# Side-chain replacements in a nanobody against a Fido domain

The target is a bacterial Fido domain-containing protein.

Target sequence: MTWDWIQPSVVYAIHDKQLAEHGGAAGIKDRNLIESALARPQQRATYGNPPPDAADLAAAYAFGIVRNHGFNDGNKRIAWILARLFLALNKCTLQFDQSEAYTTMMSLSAGNLGEQEFAEWLRQRIV

Starting nanobody, numbered sequentially along the chain: DVQLVESGGGLVQPGGSLRLSCAASGFTDNMVAMGWFRQAPGKEREFIGAIIIMIDVAYYEVSEKGRFTISRDNSKNTLYLQMNSLRPEDTAVYYCAADRRLRFSSNYLYWGQGTLVTVSS

In silico complex, binder last:
């Protein structure tokens, strides 16, 4: 398999920096929920039919983090960072308007945008 | 061409501090990480930590986190390693490295020539 996955230690480092820069409740609500969210893209790559593309997997990261809500704070910001990071690690260049990305992530976090719709939104912005 | 040049190594007493620098040039848009490694005499090169360029987030090998801090000056494309409370077993050649992936192994794509740190009384 050729995907470069994001290690859990990297995700926790991202969370620590996000809290330092933006504030919010420190710590982890439930480590199992975080680990489950991080396993989701790998499960999609293993069992998905048709096989997922990079956009599908990046969306799986983001959706898993916001749905599972494993951090006390910053889940939306971390979800967005993981989607961008996964794409960059896997040689995809994402071009996006910053205010549109904010609105889209608000919709994903609120449940007004689905994982598949978010994957398509990302896919259309890979150059 | 990508070039990485380490500096700041030298002789320091136990308990002392050193700050290593790595000046980077020639990076392409797809460079993802810069990291620090070290190689003590007779040992394999070992990972210390790295910084993810896109988000300026550092992560570390667990045993090194408390005494070593990685930072980056984005405007100068310079990576730093702050080493505190140095011990004789920290004696090694320290290498700066860069890659297009997040790696914890010594198979990074680009390497500097290294800078020697000696911790001795």
């Amino acid at each position: 398999m050729t995907w470069d996955w994001i290690q859990p230690s990297v995700v926790y480092a991202i969370h620590d920096k996000q809290l330092a820069e933006h504030g919010g409740a420190a710590g982890i609500k439930d480590r199992n929920l975080i680990e489950s969210a991080l396993a989701r893209p790998q499960q999609r790559a293993t069992y998905g039919n048709p096989p997922p593309d990079a956009a599908d997997l990046a969306a799986a990261y983001a959706f898993g983090i916001v749905r599972n809500h494993g951090f006390n704070d910053g889940n939306k910001r971390i979800a967005w960072i993981l989607a961008r990071l996964f794409l960059a690690l896997n040689k995809c260049t994402l071009q996006f308007d910053q205010s549109e990305a904010y609105t889209t992530m608000m919709s994903l976090s609120a449940g007004n945008l689905g994982e598949q719709e978010f994957a398509e939104w990302l896919r259309q912005r890979i150059v | 061409d990508v070039q990485l040049v380490e500096s700041g190594g030298g002789l320091v007493q136990p308990g002392g501090s050193l700050r290593l620098s790595c000046a980077a040039s020639g990076f392409t848009d797809n460079m993802v990480a810069m990291g620090w490694f070290r190689q003590a005499p007779g040992k394999e090169r070992e990972f210390i930590g790295a910084i993810i360029i896109m988000i300026d987030v550092a992560y570390y090998e667990v045993s090194e986190k408390g005494r070593f801090t990685i930072s980056r000056d984005n405007s100068k494309n310079t990576l730093y390693l702050q080493m505190n409370s140095l011990r004789p077993e920290d004696t090694a050649v320290y290498y700066c490295a860069a890659d297009r992936r997040l790696r914890f192994s010594s198979n990074y794509l680009y390497w500097g020539q290294g800078t020697l740190v000696t911790v001795s009384s």

All structures are computed, and calculation rather than experiment decides whether a replacement strengthens binding, weakens it or leaves it alone.

Round 1. I55E/V57W/L102D ranks far lower than the starting design, which remains the parent. In the parent, Ile55 and Val57 of CDR2 together cover target Ala13, Ile14, Lys17 and Ile81, while Leu102 of CDR3 lies against target Val10, Leu85 and Leu89. The variant cannot be placed reliably. Added bulk or charge on this largely nonpolar surface may be responsible, but the effects cannot be separated here.

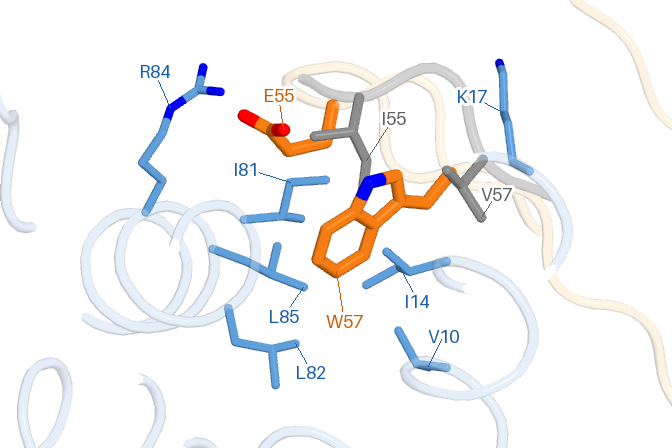
V57W and I55E laid onto the parent's pose near target Ile14, Lys17, Ile81 and Arg84, with old side chains gray, new ones orange and target residues blue. Only one of the repeated predictions is pictured each time, with dashes for its possible hydrogen bonds; the discussion ignores those that don't recur across predictions.

Round 2. M34V is predicted to be neutral, and the parent is kept. Neither methionine nor the smaller valine makes a lasting target contact from this CDR1 position. Elsewhere, gains and losses appear to offset each other: target Val10, for example, exchanges binder Tyr59 and Leu102 for Ile52.

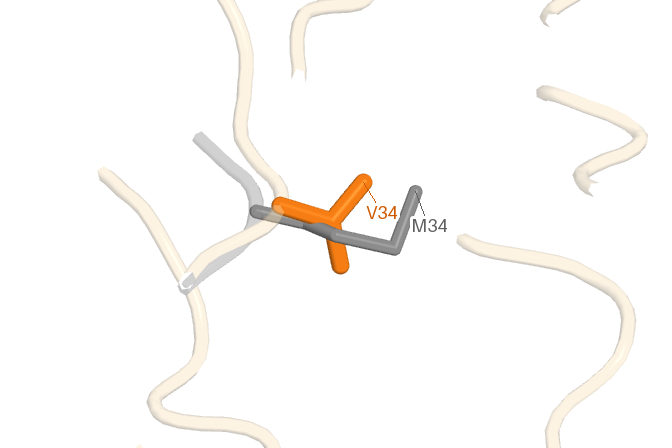
M34V, with no target residue near enough to be drawn.

Round 3. V57W alone gives a far poorer predicted binder and is discarded. Binder Val57 fits against Ala13, Ile14 and Lys17 on a target helix, whereas the tryptophan variant has no dependable pose. The indole is probably too large for this site, which could by itself account for round 1.

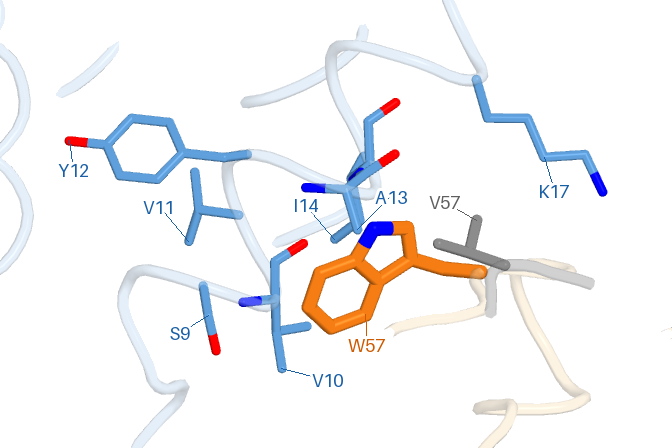
V57W laid onto the parent's pose beside target Val10, Ala13, Ile14 and Lys17.

Round 4. M54I/I55V is predicted to bind worse than the parent. Binder residue 54 keeps target Arg84 and adds a backbone hydrogen bond to it, but trades Leu85 for Ala88. The shorter Val55 retains target Ile81 and gains a backbone hydrogen bond to Lys17, yet no longer reaches Ile14. Binder Tyr59 also leaves target Val10. The lost nonpolar contact seems to outweigh the new hydrogen bonds.

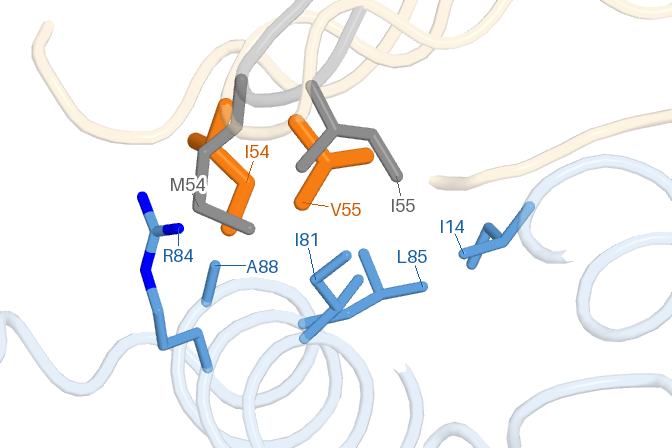
M54I/I55V among target Ile14, Ile81, Arg84, Leu85 and Ala88.

Round 5. With I52Y/I55Y, the design ranks far lower. The parent's Ile52 rests on target Leu85, and its Ile55 spans target Ile14 and Ile81. No trustworthy arrangement emerges for the tyrosines, so their contacts are unknown. Long, rigid phenol groups may crowd a region that accommodates aliphatic chains, though either replacement could be the main cause.

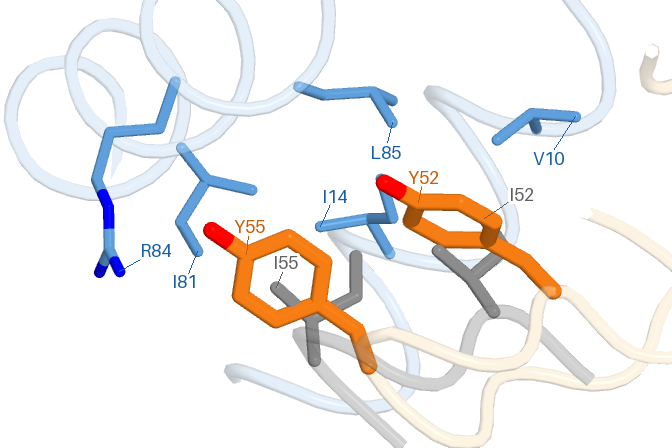
I52Y/I55Y with target Val10, Ile14, Ile81, Arg84 and Leu85.

Round 6. V57I/R101D/F104Y is predicted to be deleterious. Binder Ile57 keeps the partners of valine. Binder Arg101 forms a salt bridge with target Asp4 but sits near the like charge of Lys91; Asp101 pairs with that lysine instead. Binder Tyr104 stays against target Gln7 and adds a hydrogen bond to its backbone, while target Val10 passes from binder Leu102 to Ile52. These reasonable-looking contacts do not explain the decline, and the starting design remains the parent.

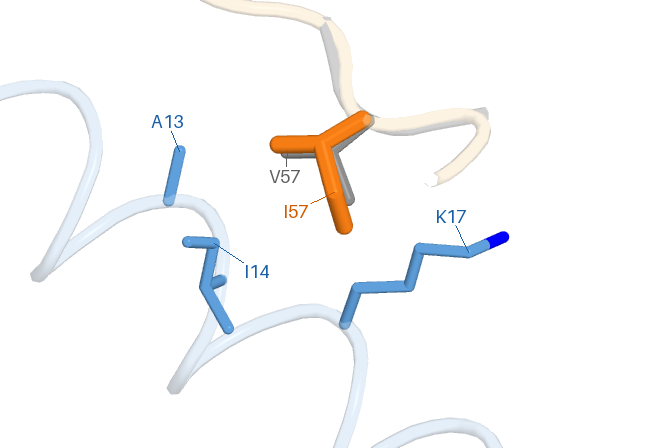
V57I beside target Ala13, Ile14 and Lys17.

Round 7. V32I/M34V/R101G ranks higher and becomes the parent. In CDR1, Val32 only grazes target Ala88 and Leu89, whereas the longer Ile32 settles against Ala88. Binder Gly101 gives up the salt bridge to target Asp4 and just brushes Leu89, but it also removes the positive charge near Lys91. Binder residue 34 still has no lasting contact. Since M34V alone is neutral, closer nonpolar packing or relief of repulsion is the likelier cause, though neither is tested separately.

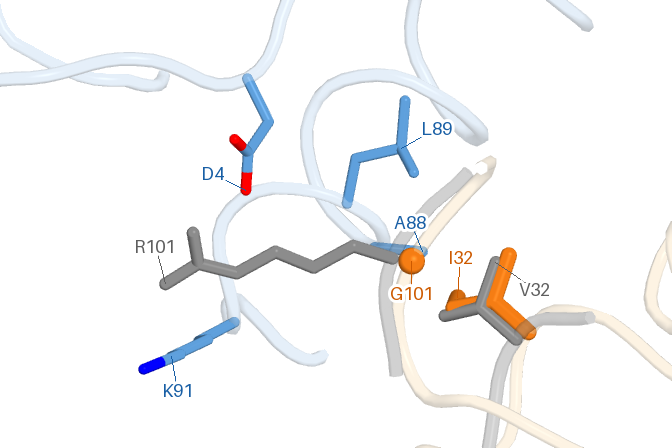
V32I and R101G with target Asp4, Ala88, Leu89 and Lys91.

Round 8. A58S/L102M/F104M is a poorer predicted binder than the new parent. Binder residue 58 remains at the fringe of target Ala13. Binder Met102 keeps the leucine's partners and extends to target Ile6, but Met104 has only a glancing contact with target Gln7, where phenylalanine lay closely. Loss of that ring or the cost of ordering flexible methionines may outweigh the extra reach.

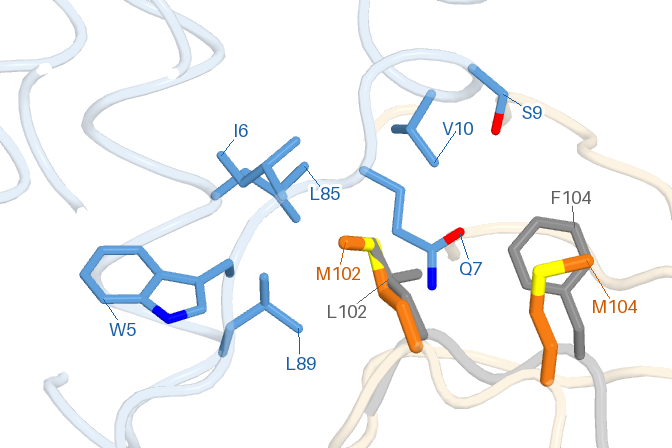
L102M and F104M near target Ile6, Gln7, Val10, Leu85 and Leu89.

Round 9. D29P/I53L is predicted to bind better, and both replacements are carried forward. Neither position 29 in CDR1 nor position 53 in CDR2 engages the target consistently, before or after, so the contacts offer no explanation. Proline restricts the backbone and leucine moves a side-chain branch away from it, so an effect on loop shape is conceivable.

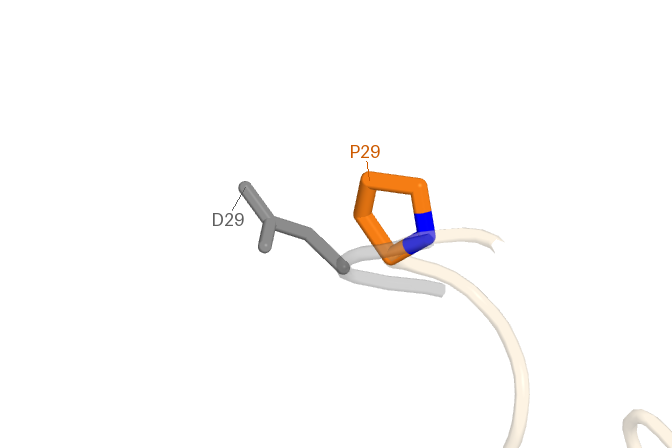
D29P, with no target residue within drawing distance.

Round 10. The single replacement M54W ranks lower. Like methionine, binder Trp54 lies against target Arg84 and Leu85, but its neighbour Ile55 loses target Ile81. The indole apparently finds no new partner while disturbing the fit of the adjacent residue.

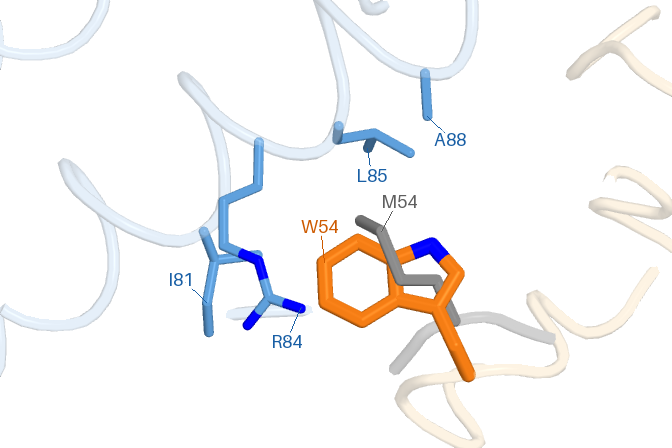
M54W against target Ile81, Arg84, Leu85 and Ala88.

Round 11. Predicted binding is worse with I55W/A58F. Binder Trp55 keeps target Ile81 but leaves Ile14 for Arg84 and Leu85, both of which binder Met54 loses. The salt bridge from binder Asp56 to target Lys17 also disappears, and Phe58 makes no more of target Ala13 than alanine does. The tryptophan seems to compete with its own neighbour for surface that is already covered.

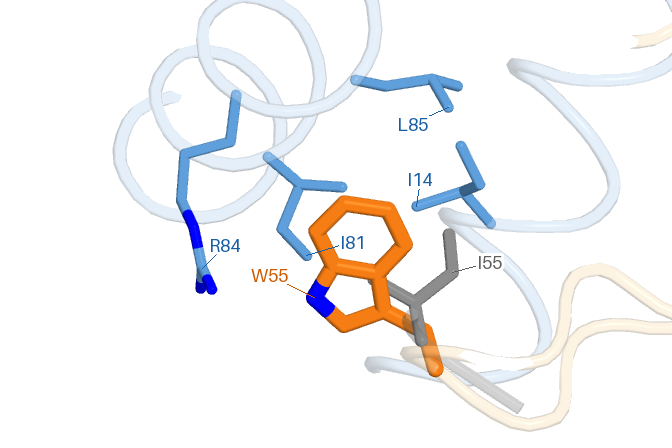
I55W among target Ile14, Ile81, Arg84 and Leu85.

Round 12. D56Q/V57Q/Y59W is predicted to be strongly deleterious. Binder Asp56 holds target Lys17 through a salt bridge and a backbone hydrogen bond, whereas the uncharged Gln56 has no stable partner. Binder Gln57 stays on target Lys17 and hydrogen-bonds to Gln18, but abandons Ala13 and Ile14. Binder Trp59 adds target Ala13 to Val10, Ile52 picks up target Ile14, and Phe104 loses target Gln7. The gains probably cannot repay the loss of the charge pair and of the valine's nonpolar fit.

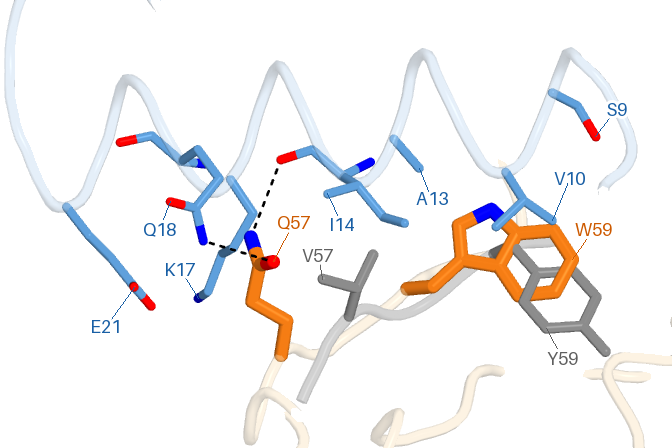
V57Q and Y59W along target Val10, Ala13, Ile14, Lys17 and Gln18.

Round 13. P29S ranks about level with the parent, which keeps its proline. Neither residue has a persistent target contact. The tolerance of serine suggests that proline's rigidity is not the source of the gain in round 9, leaving removal of Asp29 or the I53L replacement as candidates.

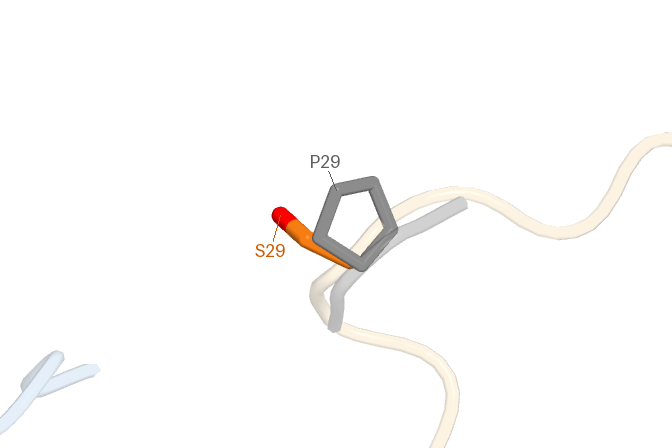
P29S, with no target residue close enough to appear.

Round 14. L102F makes a poorer predicted binder. In the current parent, Leu102 meets target Leu85 and Leu89. Phenylalanine keeps both and adds target Val10, which binder Ile52 also gains. The broader contact does not account for the result; a flat ring may simply match this aliphatic patch less well than leucine does.

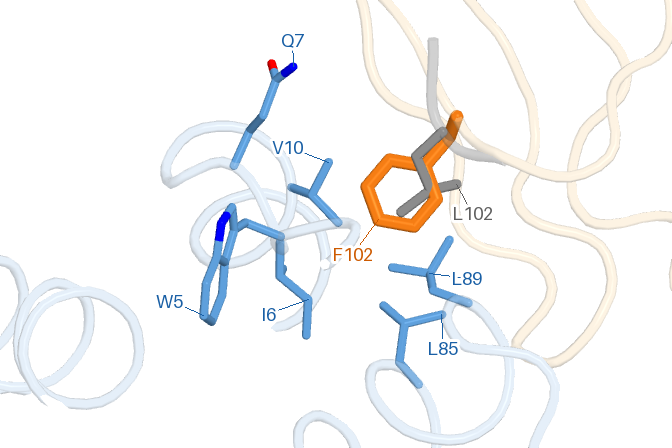
L102F near target Ile6, Gln7, Val10, Leu85 and Leu89.

Round 15. A58W/L102V ranks far lower. Even as tryptophan, binder residue 58 only skims target Ala13. The shorter Val102 keeps target Leu89 but loses Leu85, with no new partner in exchange. Insufficient reach is a plausible cause, although the bulk at position 58 may carry a cost of its own.

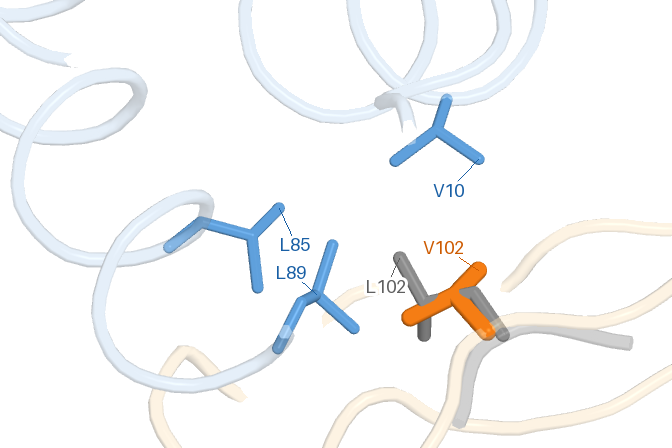
L102V facing target Val10, Leu85 and Leu89.

Round 16. Y108H is predicted to be beneficial and enters the parent. Neither tyrosine nor histidine at this CDR3 position holds a contact with the target, but contacts change elsewhere in the loop. Binder Leu102 gains a backbone hydrogen bond to target Gln7 while releasing Leu85, and binder Phe104 leaves Gln7. The benefit is therefore probably indirect, arising from the way CDR3 sits.

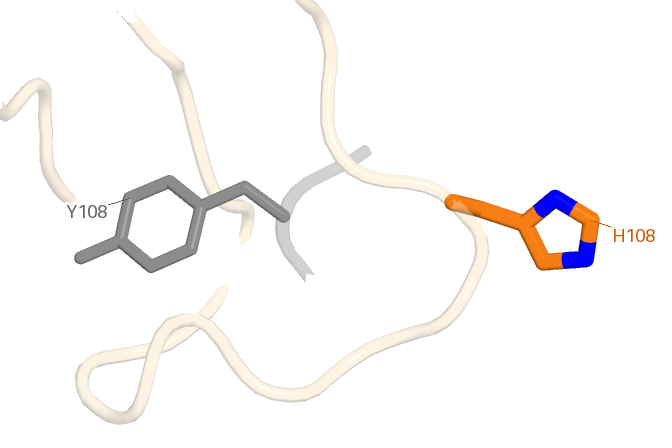
Y108H, with the earlier binder laid onto the new pose and no target residue near enough to show.

Round 17. P29S/M31I/I55E is predicted to bind about as well as the parent and is not adopted. Binder positions 29 and 31 remain without stable target contacts. Binder Glu55 loses target Ile14 but keeps Ile81, and it forms a salt bridge with Arg84 and a backbone hydrogen bond to Lys17. Binder Leu102 regains target Leu85. Glutamate's methylene groups and charge together seem to compensate for the isoleucine, which argues against I55E as the main problem in round 1.

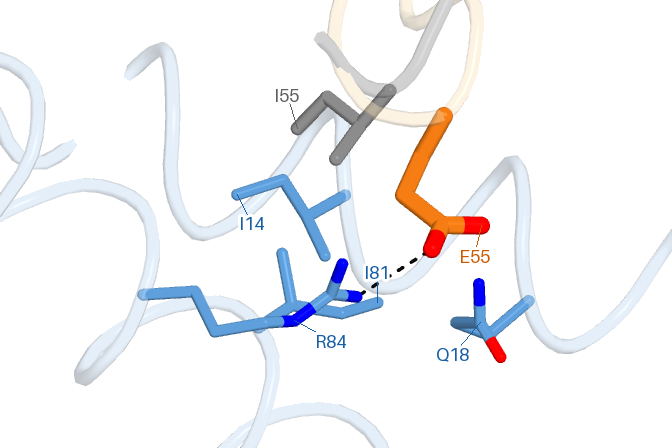
I55E with target Ile14, Gln18, Ile81 and Arg84.

The best design overall is the parent established in round 16. It carries D29P/V32I/M34V/I53L/R101G/Y108H, ranks far higher than the starting design and has a confidently predicted interface.

Final sequence: DVQLVESGGGLVQPGGSLRLSCAASGFTPNMIAVGWFRQAPGKEREFIGAIILMIDVAYYEVSEKGRFTISRDNSKNTLYLQMNSLRPEDTAVYYCAADRGLRFSSNHLYWGQGTLVTVSS

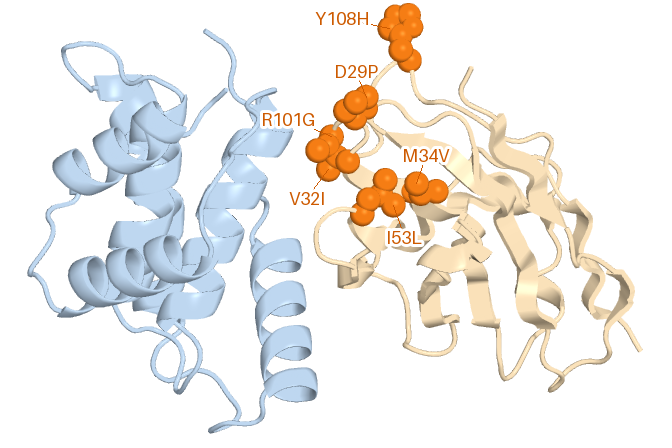
The whole final complex, with the target pale blue, the binder pale orange and the side chains that differ from the start as orange spheres.

The predictions favor a binder that covers the target's helical surface with nonpolar side chains of moderate size. CDR2 carries most of the interface: Ile52 meets target Val10 and Leu85, Met54 meets Arg84 and Leu85, Ile55 meets Ile14 and Ile81, and Val57 meets Ala13, Ile14 and Lys17. Binder Tyr59 also covers target Val10, and the acidic Asp56 pairs with target Lys17. Glutamate appears acceptable at binder position 55, where target Arg84 offers a countercharge.

Around this core, the favored combination places binder Ile32 against target Ala88 and Leu89, with glycine at binder position 101. Leucine is the preferred residue tried at binder position 102, lying on target Val10 and Leu89 and making a backbone hydrogen bond to Gln7, which binder Arg103 also contacts. Loop positions away from the interface deserve attention too, as binder His108 shows.

The predictions disfavor tryptophan at binder position 54 and especially at 57, and phenylalanine at 102. On the weaker evidence of combined replacements, they also disfavor aromatic rings at 52 and 55, glutamines at 56 and 57, and a shorter or charged residue at 102. An added hydrogen bond or a larger side chain is no assurance of better predicted binding, particularly when it comes at the expense of existing packing.